The starting design was a 73-residue minibinder modelled against a heavy metal sensor signal transduction histidine kinase from Pseudomonadota, or possibly one domain of it.

Target: MKVLPMTWQRLVNDAGQTCPRCRDTGSEVQAAVERLRQALAPLGVEPQLQTQELSEATFLAEPVVSNRILINGEPIEHWLGAQTGTSPCCEQCGDNECRTLAMDGQTYEVIPQALIVRAGLIAATRMLDSTLPS

Starting design: GEEEEEEEEFAELEEEDKEALRLMLKLFRRAVSATSSGESRAEAIEEMERFFRKYPDGPIEDLKELLREELRR

The binder's first helix laid Leu21, Leu25 and Phe28 against target Leu43, Thr125 and Leu121. Its third helix covered target Ala39 with Leu63 and Leu66, while Glu69 and Glu70 formed salt bridges to target Arg35 and Arg118. All structures and binding effects here were computed, and experiments might show otherwise.

## Mutant 1: Larger aromatics

As a result of Leu13→Tyr, Phe28→Trp and Leu67→Tyr, predicted affinity decreased. Leu13, in a loop, had held target Pro42, while Phe28 and, marginally, Leu67 had met target Leu121. The mutant could not be placed reliably, perhaps because of its combined bulk.

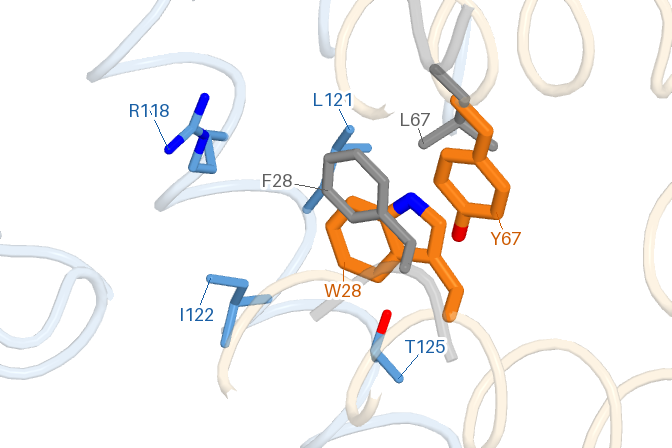
Phe28→Trp and Leu67→Tyr, old side chains gray and new ones orange, with target Arg118, Leu121, Ile122 and Thr125 in blue. Each close-up shows one of several predicted models, with close polar atoms joined by dashes; the text follows the consensus of the predictions, so the two can differ.

## Mutant 2: Replacing two acids

With Gly1→Ser, Asp62→His and Glu70→Gln, the mutant was predicted to perform far better against the target and became the working design. His62 kept the aspartate's contacts with target Gln38 and Ala39 and added a hydrogen bond to the former. Gln70 exchanged the salt bridge for hydrogen bonds to target Arg118 and the backbone of target Ala114, plausibly because an amide can donate as well as accept. Ser1 made no lasting contact, and no mutation's share was isolated.

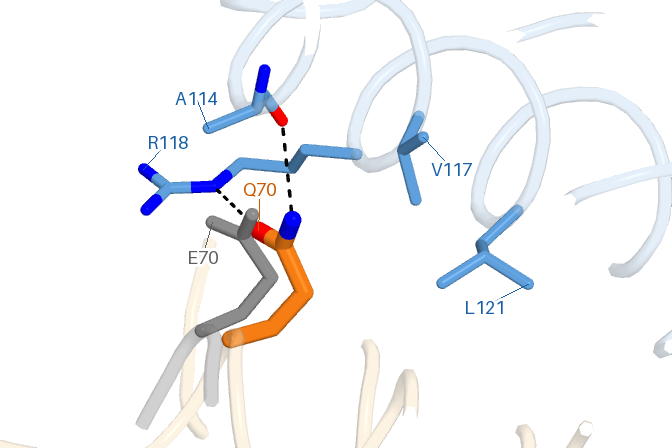
Glu70→Gln with target Ala114, Val117, Arg118 and Leu121.

## Mutant 3: Redistributing polarity

The Leu21→Glu, Phe28→Tyr and Glu69→Met mutant was expected to bind far less strongly, and its position was uncertain. Likely costs were a charge beside target Leu43, a hydroxyl near target Leu121 and removal of the acid paired with target Arg35.

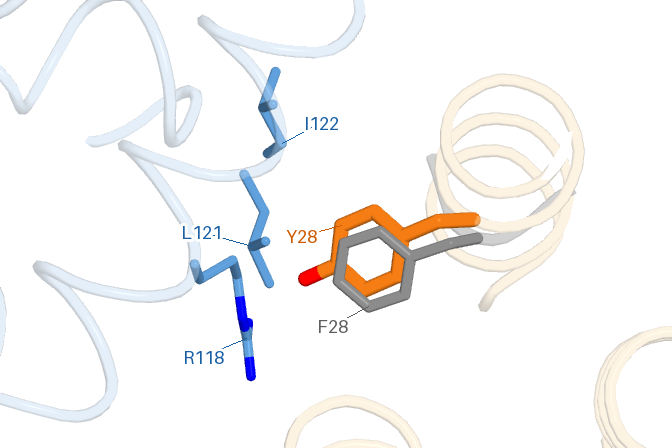
Phe28→Tyr, overlaid on the earlier pose, with target Arg118, Leu121 and Ile122.

## Mutant 4: Arginine at position 70

Gln70→Arg was a heavy loser for predicted binding. No dependable arrangement emerged. Glutamine had bonded to target Ala114 and Arg118, so a longer, positive side chain may have fitted poorly and repelled the target's arginine.

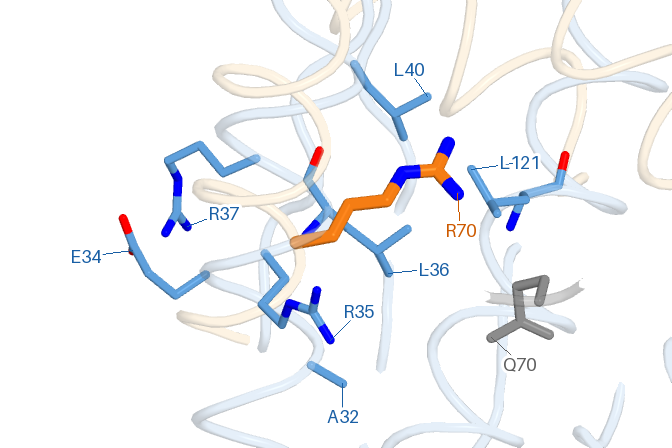
Gln70→Arg, overlaid on the earlier pose, with target Arg35, Leu36 and Leu121.

## Mutant 5: Two amides and an arginine

Leu25→Gln, Leu67→Gln and Gln70→Arg, set against the working design, came out far weaker in prediction, with no settled placement. Leu25 had rested on target Leu43 and Thr125, and Leu67 had grazed target Leu121. Since Arg70 alone had been very damaging, the cost of making these leucines polar remained unknown.

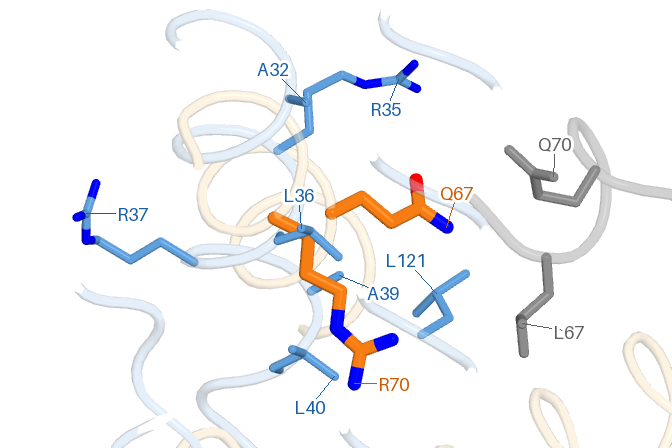
Gln70→Arg and Leu67→Gln, overlaid on the earlier pose, with target Arg35, Ala39 and Leu121.

## Mutant 6: Positions 26, 28 and 63

Following Lys26→Leu, Phe28→Tyr and Leu63→Trp, computed affinity fell sharply, leaving the complex ill defined. Lys26 had scarcely reached the target, but Phe28 had met target Leu121 and Leu63 had covered target Ala39. Tryptophan may have been too large there, although Tyr28, shared with mutant 3, was also suspect.

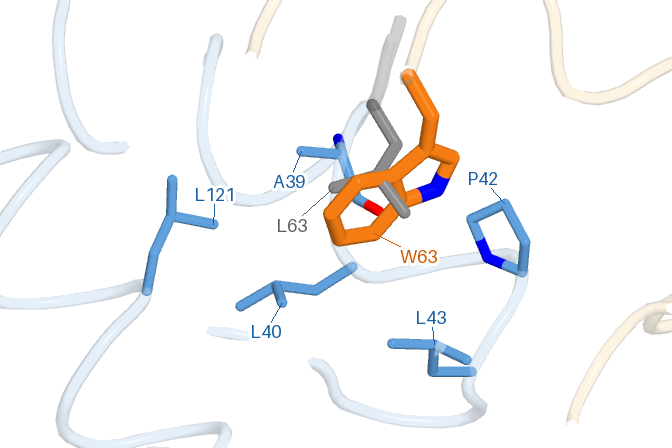
Leu63→Trp with target Ala39, Leu40, Pro42 and Leu43.

## Mutant 7: Histidine at position 22

The Arg22→His mutant was predicted to perform better than the working design and replaced it. Arginine had simply leaned on target Leu128. Histidine kept that contact, reached target Asp129 and Leu132, and hydrogen-bonded to the target's Asp129 side chain and its backbone at Thr125 and Asp129. The compact polar ring apparently suited this helix end. Binder Lys18 also gained contact with target Pro42.

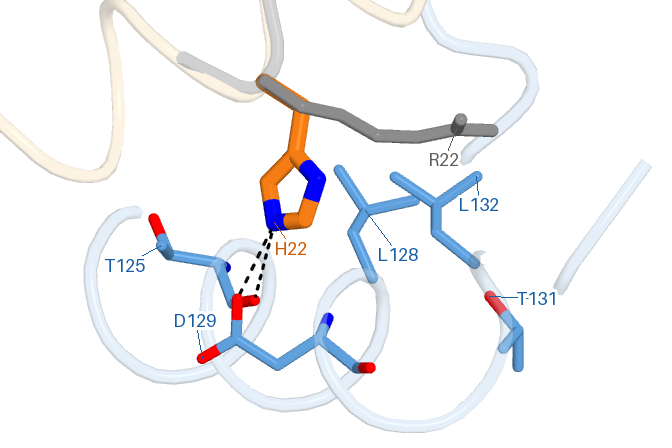
Arg22→His with target Thr125, Leu128, Asp129 and Leu132.

## Mutant 8: Positions 3, 22 and 34

The Glu3→Ser, His22→Arg and Ala34→Lys mutant was expected to bind less strongly. Arg22 retained only target Leu128, and binder Lys26 replaced Arg29 in a salt bridge to target Asp129. Ser3 stayed free, while Lys34 bonded to the backbone of target Gly81, seemingly too little to offset losing the histidine's bonds.

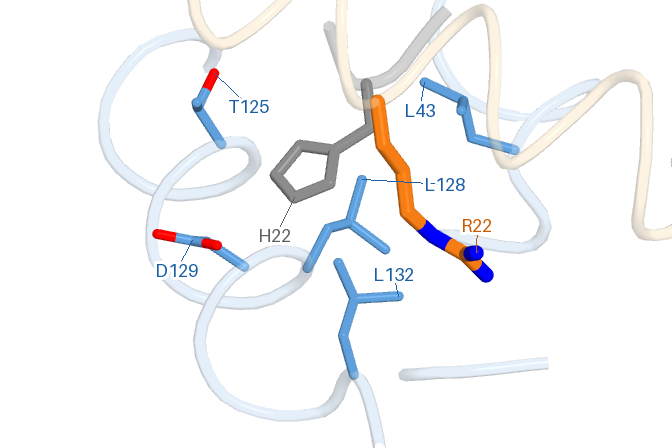
His22→Arg with target Thr125, Leu128 and Asp129.

## Mutant 9: Positions 7, 10 and 22

The combination of Glu7→Arg, Phe10→Tyr and His22→Arg was a loser for predicted binding. Tyr10 turned a glancing contact with target Gln38 into a hydrogen bond, and Arg7 found no steady partner. The histidine's network again disappeared, the likeliest cause of the decline.

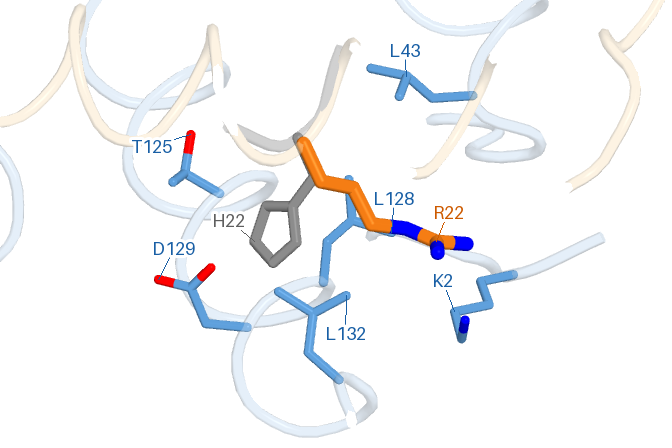
His22→Arg with target Leu128, Asp129 and Leu132.

## Mutant 10: Histidine at position 70

Compared with the working design, Gln70→His was computed to be far weaker. Histidine kept the backbone bond to target Ala114 and lay against target Val117 and Arg118, but lost the hydrogen bond to that arginine. Glutamine's value thus seemed to lie in bridging both partners.

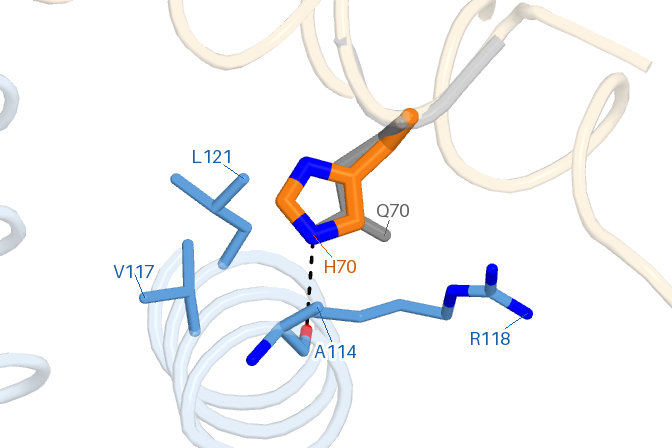
Gln70→His with target Ala114, Val117 and Arg118.

## Mutant 11: Outside the interface

As a result of Glu2→Pro, Glu6→Gly and Ser40→Glu, predicted affinity increased, and all three entered the working design. These positions, in the opening loop and second helix, had no persistent target contact before or after, and binder Lys18 lost touch with target Pro42. The contacts did not explain the gain.

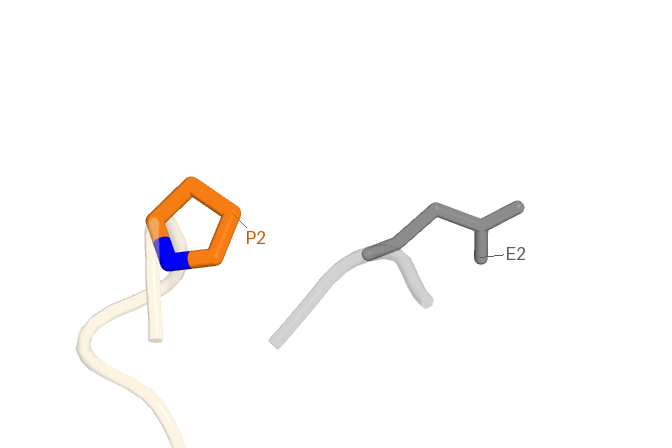
Glu2→Pro, with the old binder overlaid on the new pose and no target residue close enough to draw.

## Mutant 12: Positions 29, 66 and 67

The Arg29→Met, Leu66→Gly and Leu67→Arg mutant was predicted to perform far worse than the working design, and had no trustworthy orientation. Methionine could not preserve Arg29's salt bridge to target Asp129, and Arg67 introduced charge near target Leu121. Glycine removed a side chain spanning target Arg35, Ala39 and Val117, and may also have loosened the third helix.

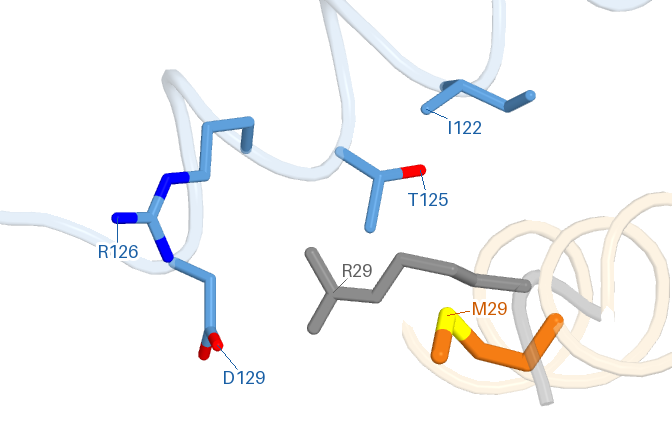
Arg29→Met with target Ile122, Thr125, Arg126 and Asp129.

## Mutant 13: Positions 18, 63 and 67

The Lys18→Arg, Leu63→Arg and Leu67→Ile mutant was expected to bind far less strongly, and its fit was unresolved. The mutations at 18 and 67, near target Leu43 and Leu121, were conservative, so suspicion fell, without proof, on the charge replacing leucine over target Ala39.

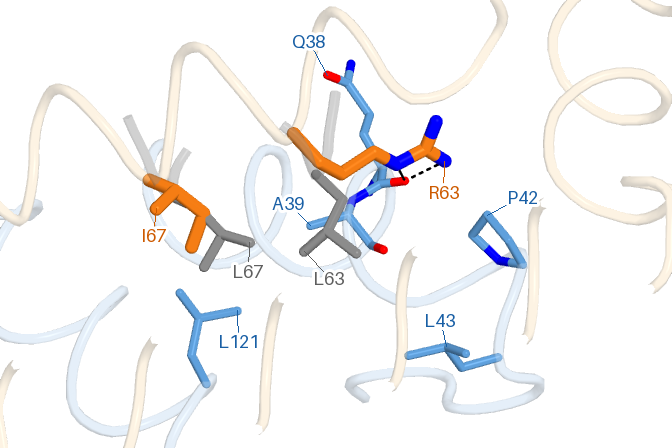
Leu63→Arg and Leu67→Ile with target Ala39, Leu43 and Leu121.

## Mutant 14: Positions 18, 25 and 66

Together, Lys18→Leu, Leu25→Arg and Leu66→Asp lost heavily in predicted binding, yielding no credible complex. Lys18 and Leu25 had touched target Leu43, and Leu66 had covered target Ala39 and Val117. Burying charges against such nonpolar surfaces was probably costly.

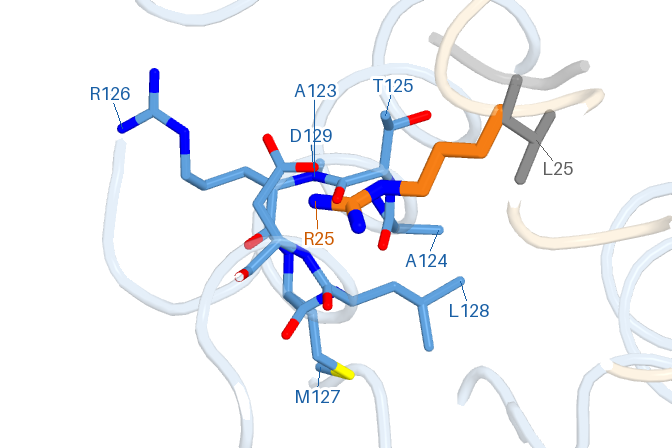
Leu25→Arg, overlaid on the earlier pose, with target Thr125, Leu128 and Asp129.

## Mutant 15: A loop proline

Pro59→Glu was modelled as weaker than the working design. Either residue only brushed target Pro42, but binder Leu66 exchanged target Ala39 for target Leu121, and His62 regained a hydrogen bond to target Gln38. Proline's rigidity may have helped seat the third helix.

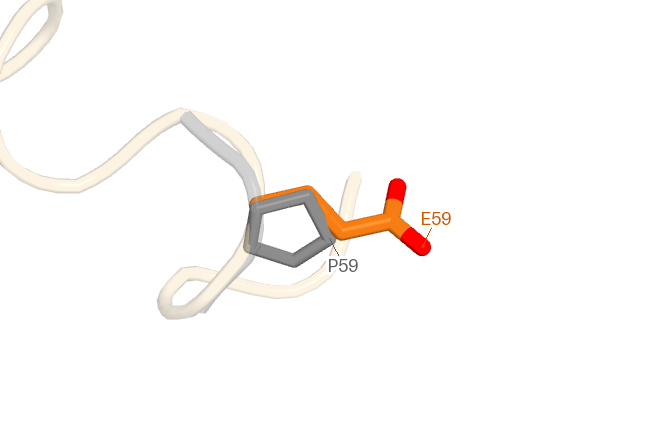
Pro59→Glu, with no target residue close enough to draw.

## Mutant 16: Serine at position 3

With Glu3→Ser, predicted affinity roughly held, and the working design was kept. Neither side chain engaged the target steadily, and the result suggested that this mutation had been a bystander in mutant 8.

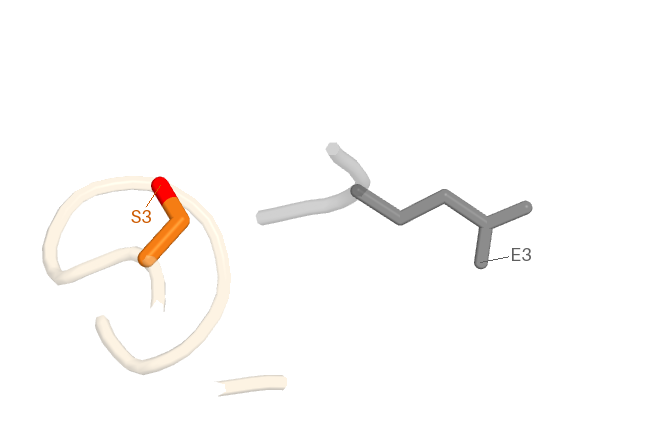
Glu3→Ser, with the old binder overlaid on the new pose and no target residue within drawing range.

## Mutant 17: Positions 7, 28 and 66

The Glu7→Leu, Phe28→Trp and Leu66→Val mutant was predicted to perform worse than the working design. Leu7 stayed off the interface. Trp28 extended beyond target Leu121 to target Arg118 and Ile122, while Val66 traded target Val117 for target Leu121. Binder Arg29 lost its salt bridge, and Val32 and His62 lost contact with target Arg118 and Ala39, respectively, suggesting that resizing had disturbed the surrounding fit.

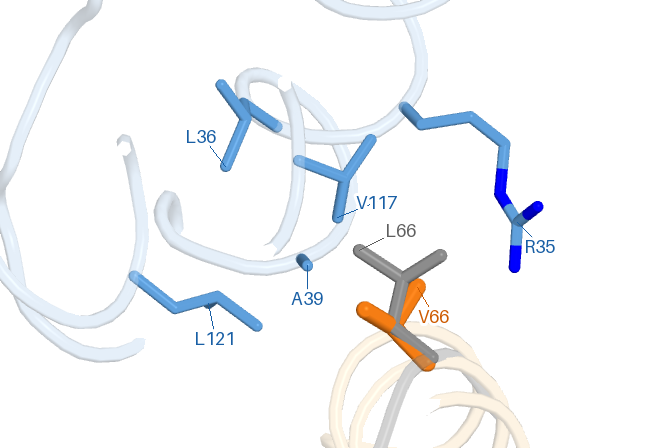
Leu66→Val with target Arg35, Ala39, Val117 and Leu121.

## What the predictions favored

Mutant 11 was the best design, with predicted binding far better than at the start. It carried Gly1→Ser, Glu2→Pro, Glu6→Gly, Arg22→His, Ser40→Glu, Asp62→His and Glu70→Gln.

Final design: SPEEEGEEEFAELEEEDKEALHLMLKLFRRAVSATSSGEERAEAIEEMERFFRKYPDGPIEHLKELLREQLRR

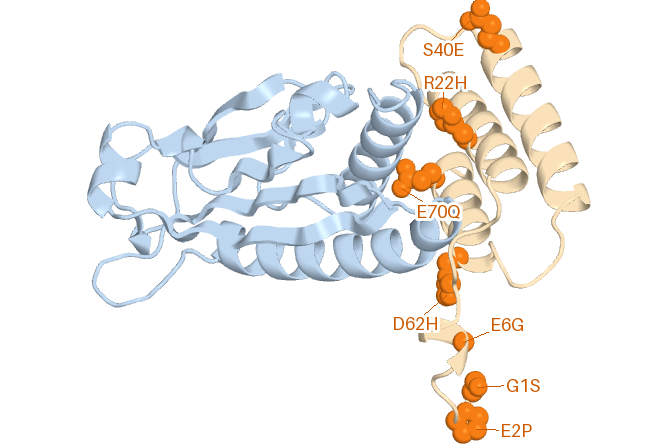
The final complex, target pale blue and binder pale orange, with side chains that differ from the start as orange spheres.

The predictions favored a nonpolar center on the binder: leucines at 21, 25, 63 and 66 and phenylalanine at 28, covering target Ala39, Leu43, Val117 and Leu121. They disfavored charge, added polarity or altered size there, although that evidence came entirely from combined mutations.

Around this center, they favored closely fitted hydrogen bonds. The clearest preferences were histidine over arginine at 22, facing target Thr125 and Asp129, and glutamine over arginine or histidine at 70, bridging target Ala114 and Arg118. Proline was preferred to glutamate at 59. The best model also set His62 against target Gln38 and Ala39, kept Leu13's backbone bond to target Pro42, and paired Arg29 and Glu69 with the opposite charges of target Asp129 and Arg35.